Reading the interface between an antibody Fv and a DUF1543 protein

The surface covered by this antibody Fv combines a helix rich in charged residues, a short strand and a long loop in which lysines, a proline and isoleucines lie close together. It belongs to the target, a bacterial DUF1543 domain-containing protein. All structures and outcomes here are computed, and none has been measured in an experiment.

Target sequence: MHSLKKENQSGGVNKLKLFLVHTGYYDKKNSDGFYEQHTNIFVIAKSVYEAREKVKQNEEYIDKKMHIDGIKEIINVEGYDLELKKVAKPQEIITYSHHQIRFLKPQ

Starting design: VH: EVQLVESGAEVKKPGSSVKVSCKASGGTFSFLSISWVRQAPGQGLEWMGRIRVNTGSTRYAQKFQGRVTITADESTSTAYMELSSLRSEDTAVYYCARVVLQIVIQLFDYWGQGTTVTVSS VL: QSALTQPASVSGSLGQSVTISCTGTSSDVPFFDYVSWYQQHPGKAPNLMIYDDVRQSGVSNRFSGSKSGNTASLTISGLQAEDEADYYCSSPIRGLKSVFGGGTKLTVL

Backbone model:
Amino acid sequence: MHSLKKENQSGGVNKLKLFLVHTGYYDKKNSDGFYEQHTNIFVIAKSVYEAREKVKQNEEYIDKKMHIDGIKEIINVEGYDLELKKVAKPQEIITYSHHQIRFLKPQ
Amino acid sequence: EVQLVESGAEVKKPGSSVKVSCKASGGTFSFLSISWVRQAPGQGLEWMGRIRVNTGSTRYAQKFQGRVTITADESTSTAYMELSSLRSEDTAVYYCARVVLQIVIQLFDYWGQGTTVTVSS
Amino acid sequence: QSALTQPASVSGSLGQSVTISCTGTSSDVPFFDYVSWYQQHPGKAPNLMIYDDVRQSGVSNRFSGSKSGNTASLTISGLQAEDEADYYCSSPIRGLKSVFGGGTKLTVL
């Protein structure tokens, strides 16, 4: 015999959370791989364990053979809680380079 | 709104190669990721691989590893899928599709019209 | 061999409801919350209908997505003749790759 726990619809243990995963790697194109490079990857997950596993599926993580240096769970910021809202049409993240941001024109 | 237009139907002999094109419009091509999905007559959809245009990064289904090459040409806003060492089992409709990639999300939200490739002696 | 299993066919009468299942294994599909559903009419390309439980723009509210454990479900209520098509689920899988289920032919009686 085993008992089943009913999941809370809000604020429960399976609530989605925002994580910032700090990663490191060595880039052979820079300094022949002498200096460790770092980046940050945001993931949505129900636990830090799931966040760790999700980041290992990140394309840059795999391609650069990264490792995880640390994980931060973003609980609140300056006393404001976070509300995560699922969107119907996910969009890719667009990255603007240093050059692109230097030459942006005001609207 | 992205639109994808594929090259015309092809008839090929066993042992040869085919290269299907997929021209994109209605967006910034370098921001796209393009997948290739095939469908043999009377069969289901079969994911072959994809390319992220801005990095050139590719992933291929294990079944096609070593036979498929996916490329992109930013100057013509065109992606390509080349399948080598063709067999009769490769007779199928080949679709290109824009895939939205965000870590674990993979959604095929815009599709080309399909390219029929027939492999016969 | 697909990591996602669908029934080969389902049928229902006009106005009734049907449910199409999509079952995966935990070893191949570690992120089951990201299943998507595609409708394909004969001779046409597939069309994205639902991502997880969220309908895409222009998709009738007769279509709904749900999941339980390692099974995702597409439910179509108030069946109409136009719903007769092939339906595919898709999921990301390990190695930054993707997979489609084998497809389900819906017949409207």

Binder residues carry H: for the heavy chain or L: for the light chain, and target residues have no prefix. Numbering runs sequentially along each chain. Each variant is made from, and compared with, the current lead, which at first is the starting design.

What does H:S57T/H:V100I do? In CDR-H2, H:Ser57 hydrogen bonds to Glu59, and in CDR-H3, H:Val100 rests against Pro90 and Gln91.

Result: The pair is predicted to be neutral and is not kept. H:Thr57 lies against Glu59 without the hydrogen bond, and H:Ile100 extends to Lys89. Elsewhere, H:Asp109 meets Lys89, while H:Ser33 loses its hydrogen bond to Glu92. These small shifts may cancel.

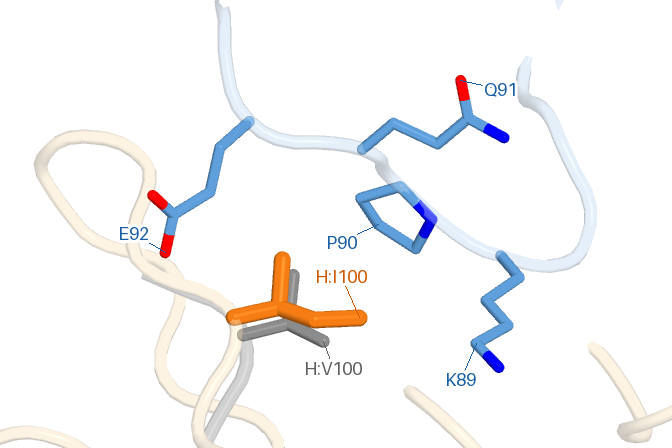
H:V100I is shown with the old side chain in gray, the new one in orange, and target residues Lys89, Pro90, Gln91 and Glu92 in blue. Here and below, any dashes link polar atoms that lie close in one sampled model; the discussion ignores those that don't recur across predictions.

And what of H:V100I alone, which lengthens the side chain facing Pro90 and Gln91?

Result: Computed binding is about the same, so valine stays. Isoleucine again reaches Lys89, and the bond from H:Ser33 to Glu92 again disappears. There seems to be room for an extra carbon, but no net reward.

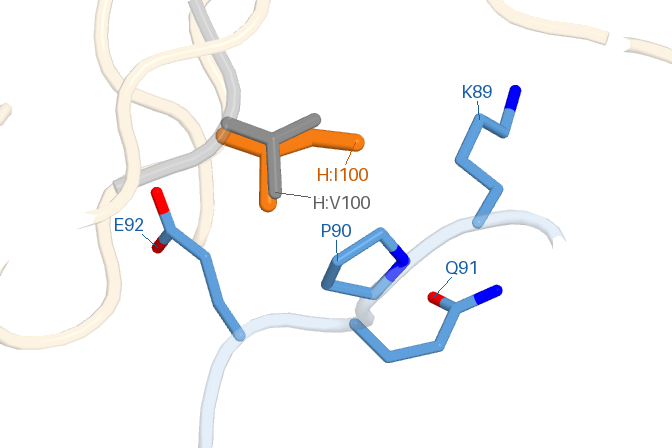
H:V100I appears beside Lys89, Pro90, Gln91 and Glu92.

H:Arg98 in CDR-H3 sits near Lys89, another positive charge. How does H:R98K fare?

Result: Predicted affinity holds level, and the lead is unchanged. The new lysine makes no lasting target contact, H:Asp109 touches Lys89, and H:Ser33 lets go of Glu92. Any relief from repulsion is probably small or offset.

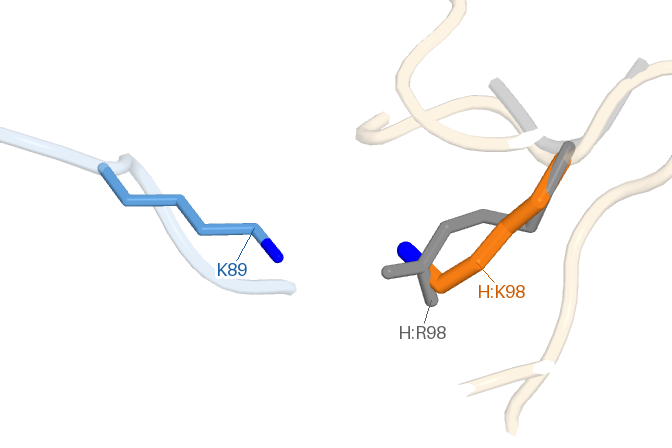
H:R98K is drawn with Lys89.

What follows from H:R52Q/L:G95E? H:Arg52 in CDR-H2 forms salt bridges with Glu59 and Glu92, and the backbone of L:Gly95 in CDR-L3 hydrogen bonds to Gln57.

Result: The predicted loss is large, and the variant is dropped. The complex cannot be modelled reliably, so its contacts are unknown. Glutamine lacks the charge for salt bridges, and glutamate may crowd the glycine site, but this variant cannot separate those effects.

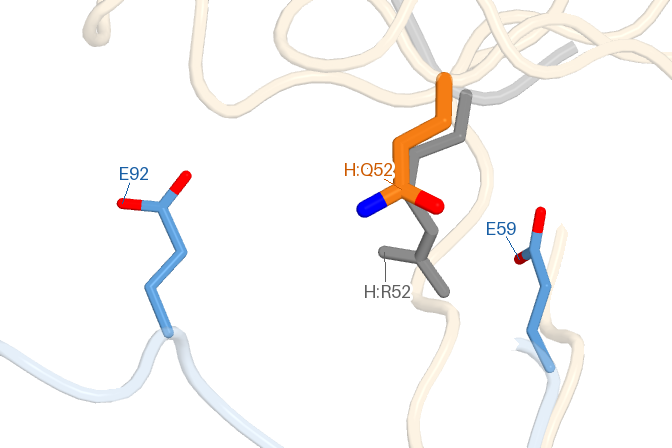
H:R52Q is shown with Glu59 and Glu92.

In CDR-L1, L:Tyr34 leans on Lys54 and hydrogen bonds to it. What happens with an acid here, in L:Y34D?

Result: The change is predicted to be neutral and is left behind. Aspartate gives up Lys54 for a salt bridge with Lys86, while L:Asp53 loses its own bridge to that lysine. Lys86 appears simply to exchange partners.

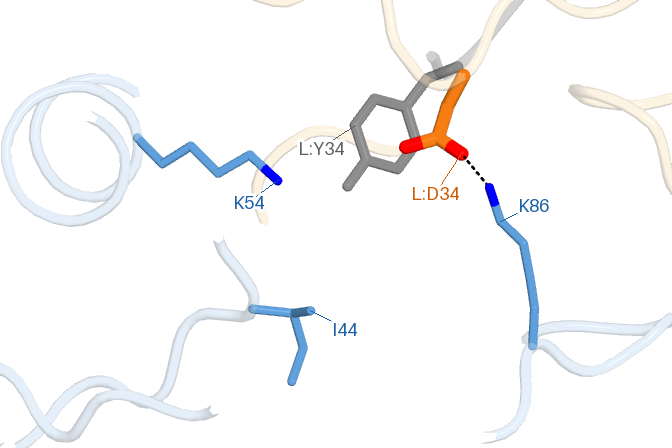
L:Y34D appears among Ile44, Lys54 and Lys86.

How about H:F31E, in CDR-H1, where the phenylalanine ring lies against Ile94?

Result: Computed binding goes down, and phenylalanine stays. No dependable binding arrangement emerges. A charged carboxylate is probably a poor substitute for a ring covering a hydrophobic side chain.

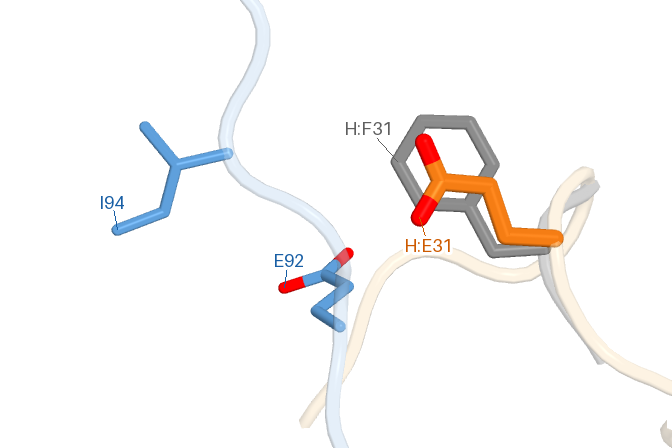
H:F31E is drawn with Glu92 and Ile94.

What does CDR-H3 make of H:V100H/H:I103Y? H:Val100 contacts Pro90 and Gln91, while H:Ile103 only grazes Ile41, Phe42, Val43, Lys54, Gln57 and Asn58.

Result: Predicted affinity is far lower, and neither change is kept. The binder's placement becomes uncertain. Both changes replace an aliphatic side chain with a larger, more polar ring, so crowding at either site is plausible.

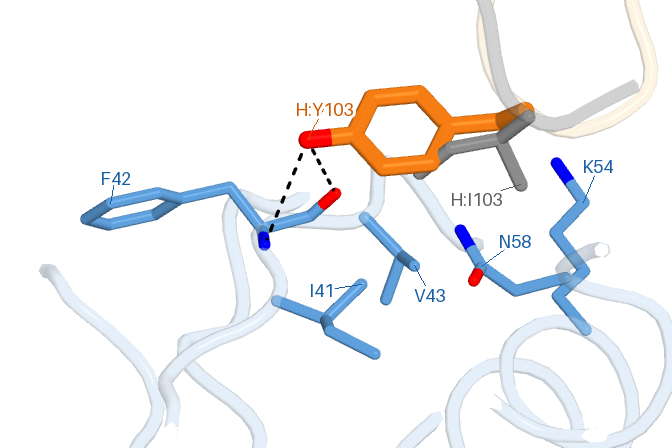
H:I103Y is shown with Ile41, Phe42, Val43, Lys54 and Asn58.

What if H:R52F puts a ring in place of the arginine that bridges Glu59 and Glu92?

Result: This is predicted to be strongly deleterious, so arginine remains. There is no trustworthy structure to inspect, but the single change shows that the position matters in its own right. Both variants that remove its charge fare badly, suggesting that these glutamates need a positive partner.

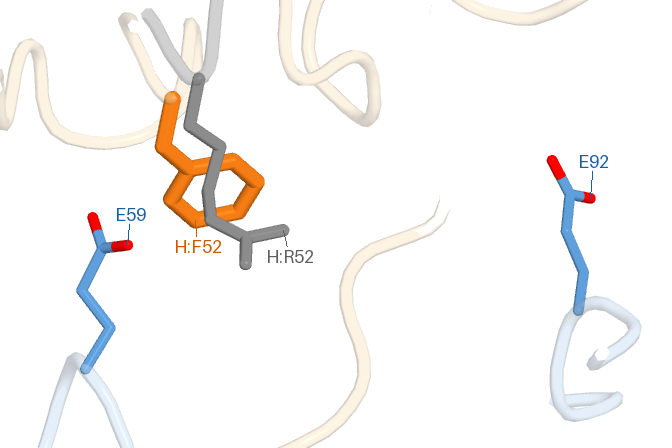
H:R52F appears with Glu59 and Glu92.

How does H:V100F, a ring at the valine site facing Pro90 and Gln91, compare?

Result: Computed binding falls sharply, and the lead stands. The new contacts cannot be assigned with confidence. Since isoleucine is tolerated and both variants with a ring here do poorly, the space probably suits only a compact side chain.

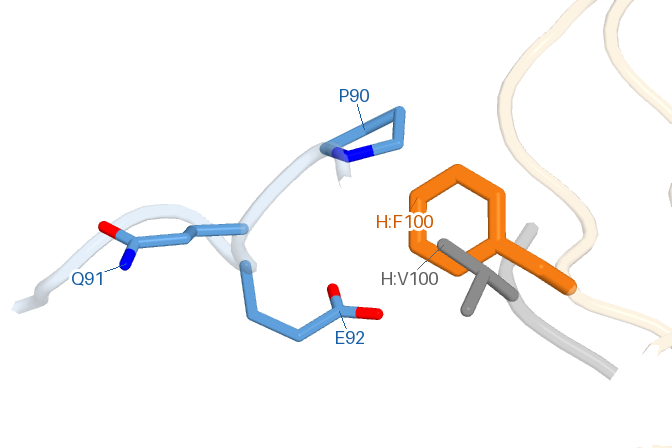
H:V100F is drawn beside Pro90, Gln91 and Glu92.

In CDR-H2, H:Arg50 forms a salt bridge with Glu59, and H:Ser57 hydrogen bonds to the same residue. What comes of H:R50H/H:S57P?

Result: A predicted loss rules out the pair. The bound geometry is unresolved. Histidine is shorter than arginine and mostly uncharged, while proline removes a hydroxyl and constrains the backbone, so either could weaken the hold on Glu59.

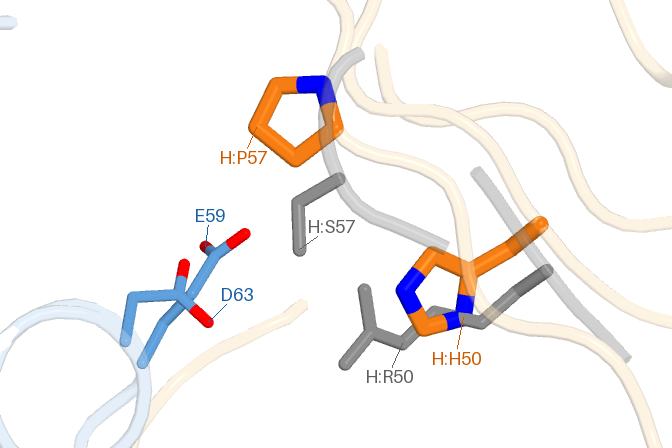
H:R50H/H:S57P is shown with Glu59 and Asp63.

The framework residue L:Tyr51 rests on Pro90. What does the larger ring of L:Y51W bring?

Result: Computed binding goes up, and this variant becomes the current lead. Tryptophan keeps Pro90, adds contact with Lys86 and hydrogen bonds to the backbone of Val87 and Ala88. Elsewhere, L:Phe31 reaches Glu50, and H:Arg98 is no longer close to Lys89. The broad indole, with its NH donor, seems to match this stretch of loop more fully.

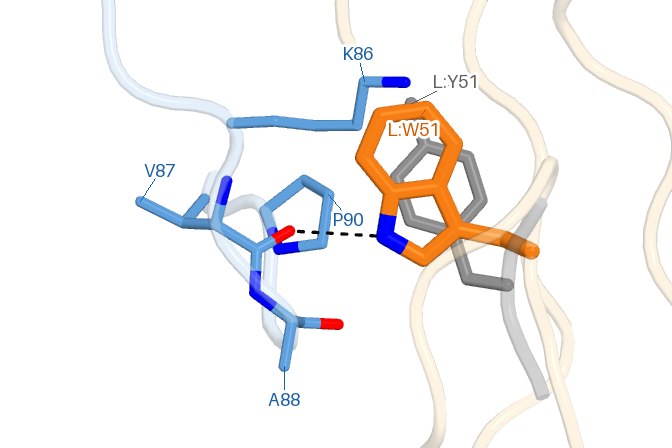
L:Y51W appears with Lys86, Val87, Ala88 and Pro90.

What is the effect of H:N54S/L:Q56Y? H:Asn54 in CDR-H2 has no persistent target contact, and L:Gln56 in CDR-L2 hydrogen bonds to the backbone of Ala88.

Result: Predicted affinity is higher, and both changes join L:Y51W in the current lead. Tyrosine trades the hydrogen bond for packing against Lys89, while H:Ser54 still has no regular partner. H:Ile105 slips off Pro90, and L:Phe31 off Glu50 and Glu53. A ring against the hydrocarbon part of lysine could explain the gain, though neither change is tested alone.

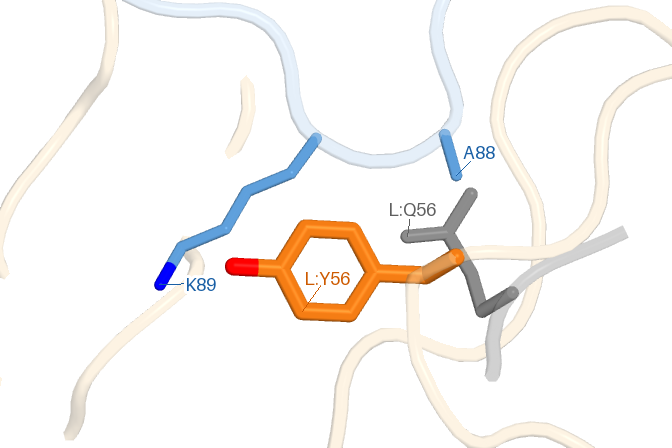
L:Q56Y is drawn with Ala88 and Lys89.

L:Val54, also in CDR-L2, touches Lys86 and Ala88. Where does L:V54P take the design?

Result: The change is predicted to be deleterious and is discarded. Proline retains Lys86 but misses Ala88, and H:Arg59 loses a salt bridge with Glu59. Reduced packing or a stiffer CDR backbone may be responsible.

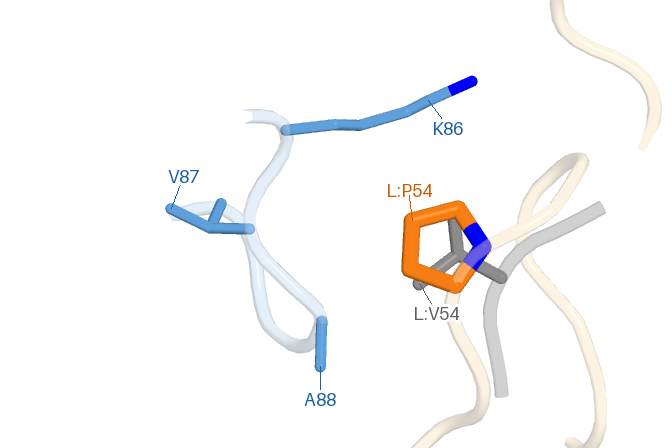
L:V54P is shown beside Lys86, Val87 and Ala88.

In CDR-L3, L:Leu96 lies across Gln57, Glu59 and Ile62. What happens when L:L96S shortens it?

Result: There is a predicted gain, and serine enters the current lead. It touches only Glu59. H:Arg59 exchanges its salt bridge with Glu59 for a hydrogen bond to that residue's backbone, H:Ile105 regains Pro90, L:Phe31 regains Glu53, and H:Val104 leaves Gln57. A small polar residue may let its neighbours settle, but the contacts do not clearly explain the gain.

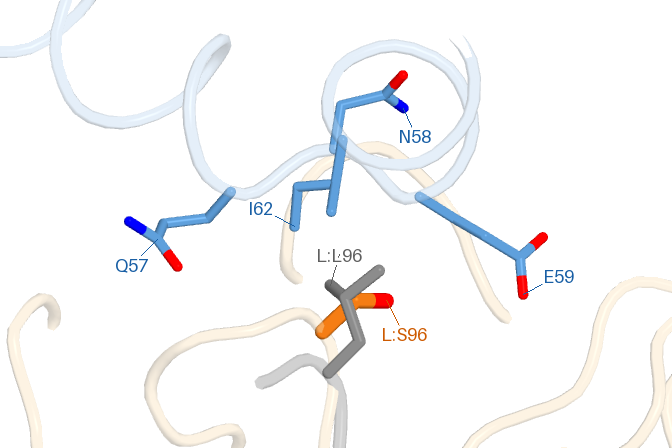
L:L96S appears with Gln57, Asn58, Glu59 and Ile62.

How does H:Q102V/L:R94S turn out? H:Gln102 in CDR-H3 hydrogen bonds to the Gln91 backbone and contacts Ile93, while L:Arg94 in CDR-L3 just brushes Gln57.

Result: Predicted affinity is lower, so the lead stays as it is. Valine sits against Gln91 and Glu92, without the hydrogen bond or the Ile93 contact, and serine remains marginal at Gln57. L:Trp51 picks up a bond to the Ala88 backbone, but H:Val100 loses Gln91 and H:Tyr110 loses its bond to Lys89. Losing glutamine is a plausible cause, although the light-chain change may contribute.

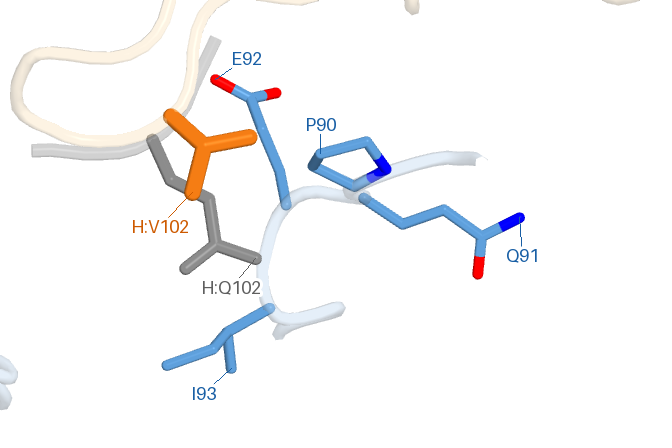
H:Q102V is drawn with Pro90, Gln91, Glu92 and Ile93.

The best design overall carries H:N54S/L:Y51W/L:Q56Y/L:L96S. Its computed binding is far above that of the starting design, and its interface is modelled with confidence.

Final design: VH: EVQLVESGAEVKKPGSSVKVSCKASGGTFSFLSISWVRQAPGQGLEWMGRIRVSTGSTRYAQKFQGRVTITADESTSTAYMELSSLRSEDTAVYYCARVVLQIVIQLFDYWGQGTTVTVSS VL: QSALTQPASVSGSLGQSVTISCTGTSSDVPFFDYVSWYQQHPGKAPNLMIWDDVRYSGVSNRFSGSKSGNTASLTISGLQAEDEADYYCSSPIRGSKSVFGGGTKLTVL

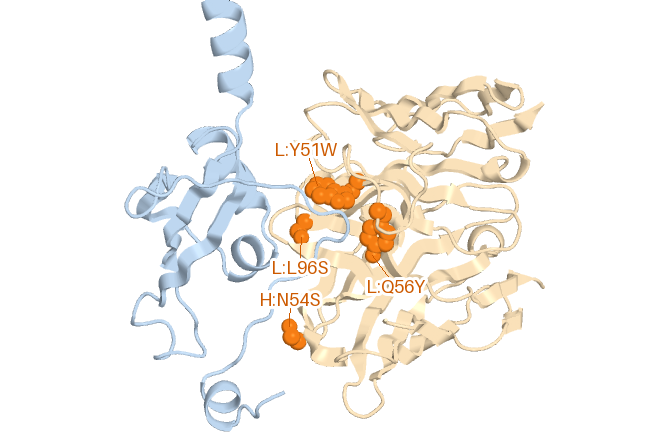
The whole final complex is shown with the target in pale blue, the binder in pale orange, and the side chains that differ from the start as orange spheres.

What, then, does this target want from a binder? The predictions favor positive charge facing its acidic patch, most clearly H:Arg52 between Glu59 and Glu92, accompanied by H:Arg50 and H:Ser57 at Glu59 and H:Arg59 at Asp63. They favor compact aliphatic packing on Pro90, with valine or isoleucine at H:100 alongside H:Ile105 and H:Leu107, and a hydrophobic ring at H:31 over Ile94.

Along the loop from Lys86 to Gln91, they favor broad packing and hydrogen bonds to the target backbone: tryptophan at L:51, valine at L:54 and, on the evidence of paired changes, tyrosine at L:56 and glutamine at H:102. At L:96, small polar serine is preferred to leucine. For higher predicted affinity, avoid removing the charge at H:52 or placing a ring at H:100, an acid at H:31 or a proline at L:54. Treat H:I103Y, H:R50H, H:S57P and L:G95E with caution, since each appears only in a pair with a predicted loss.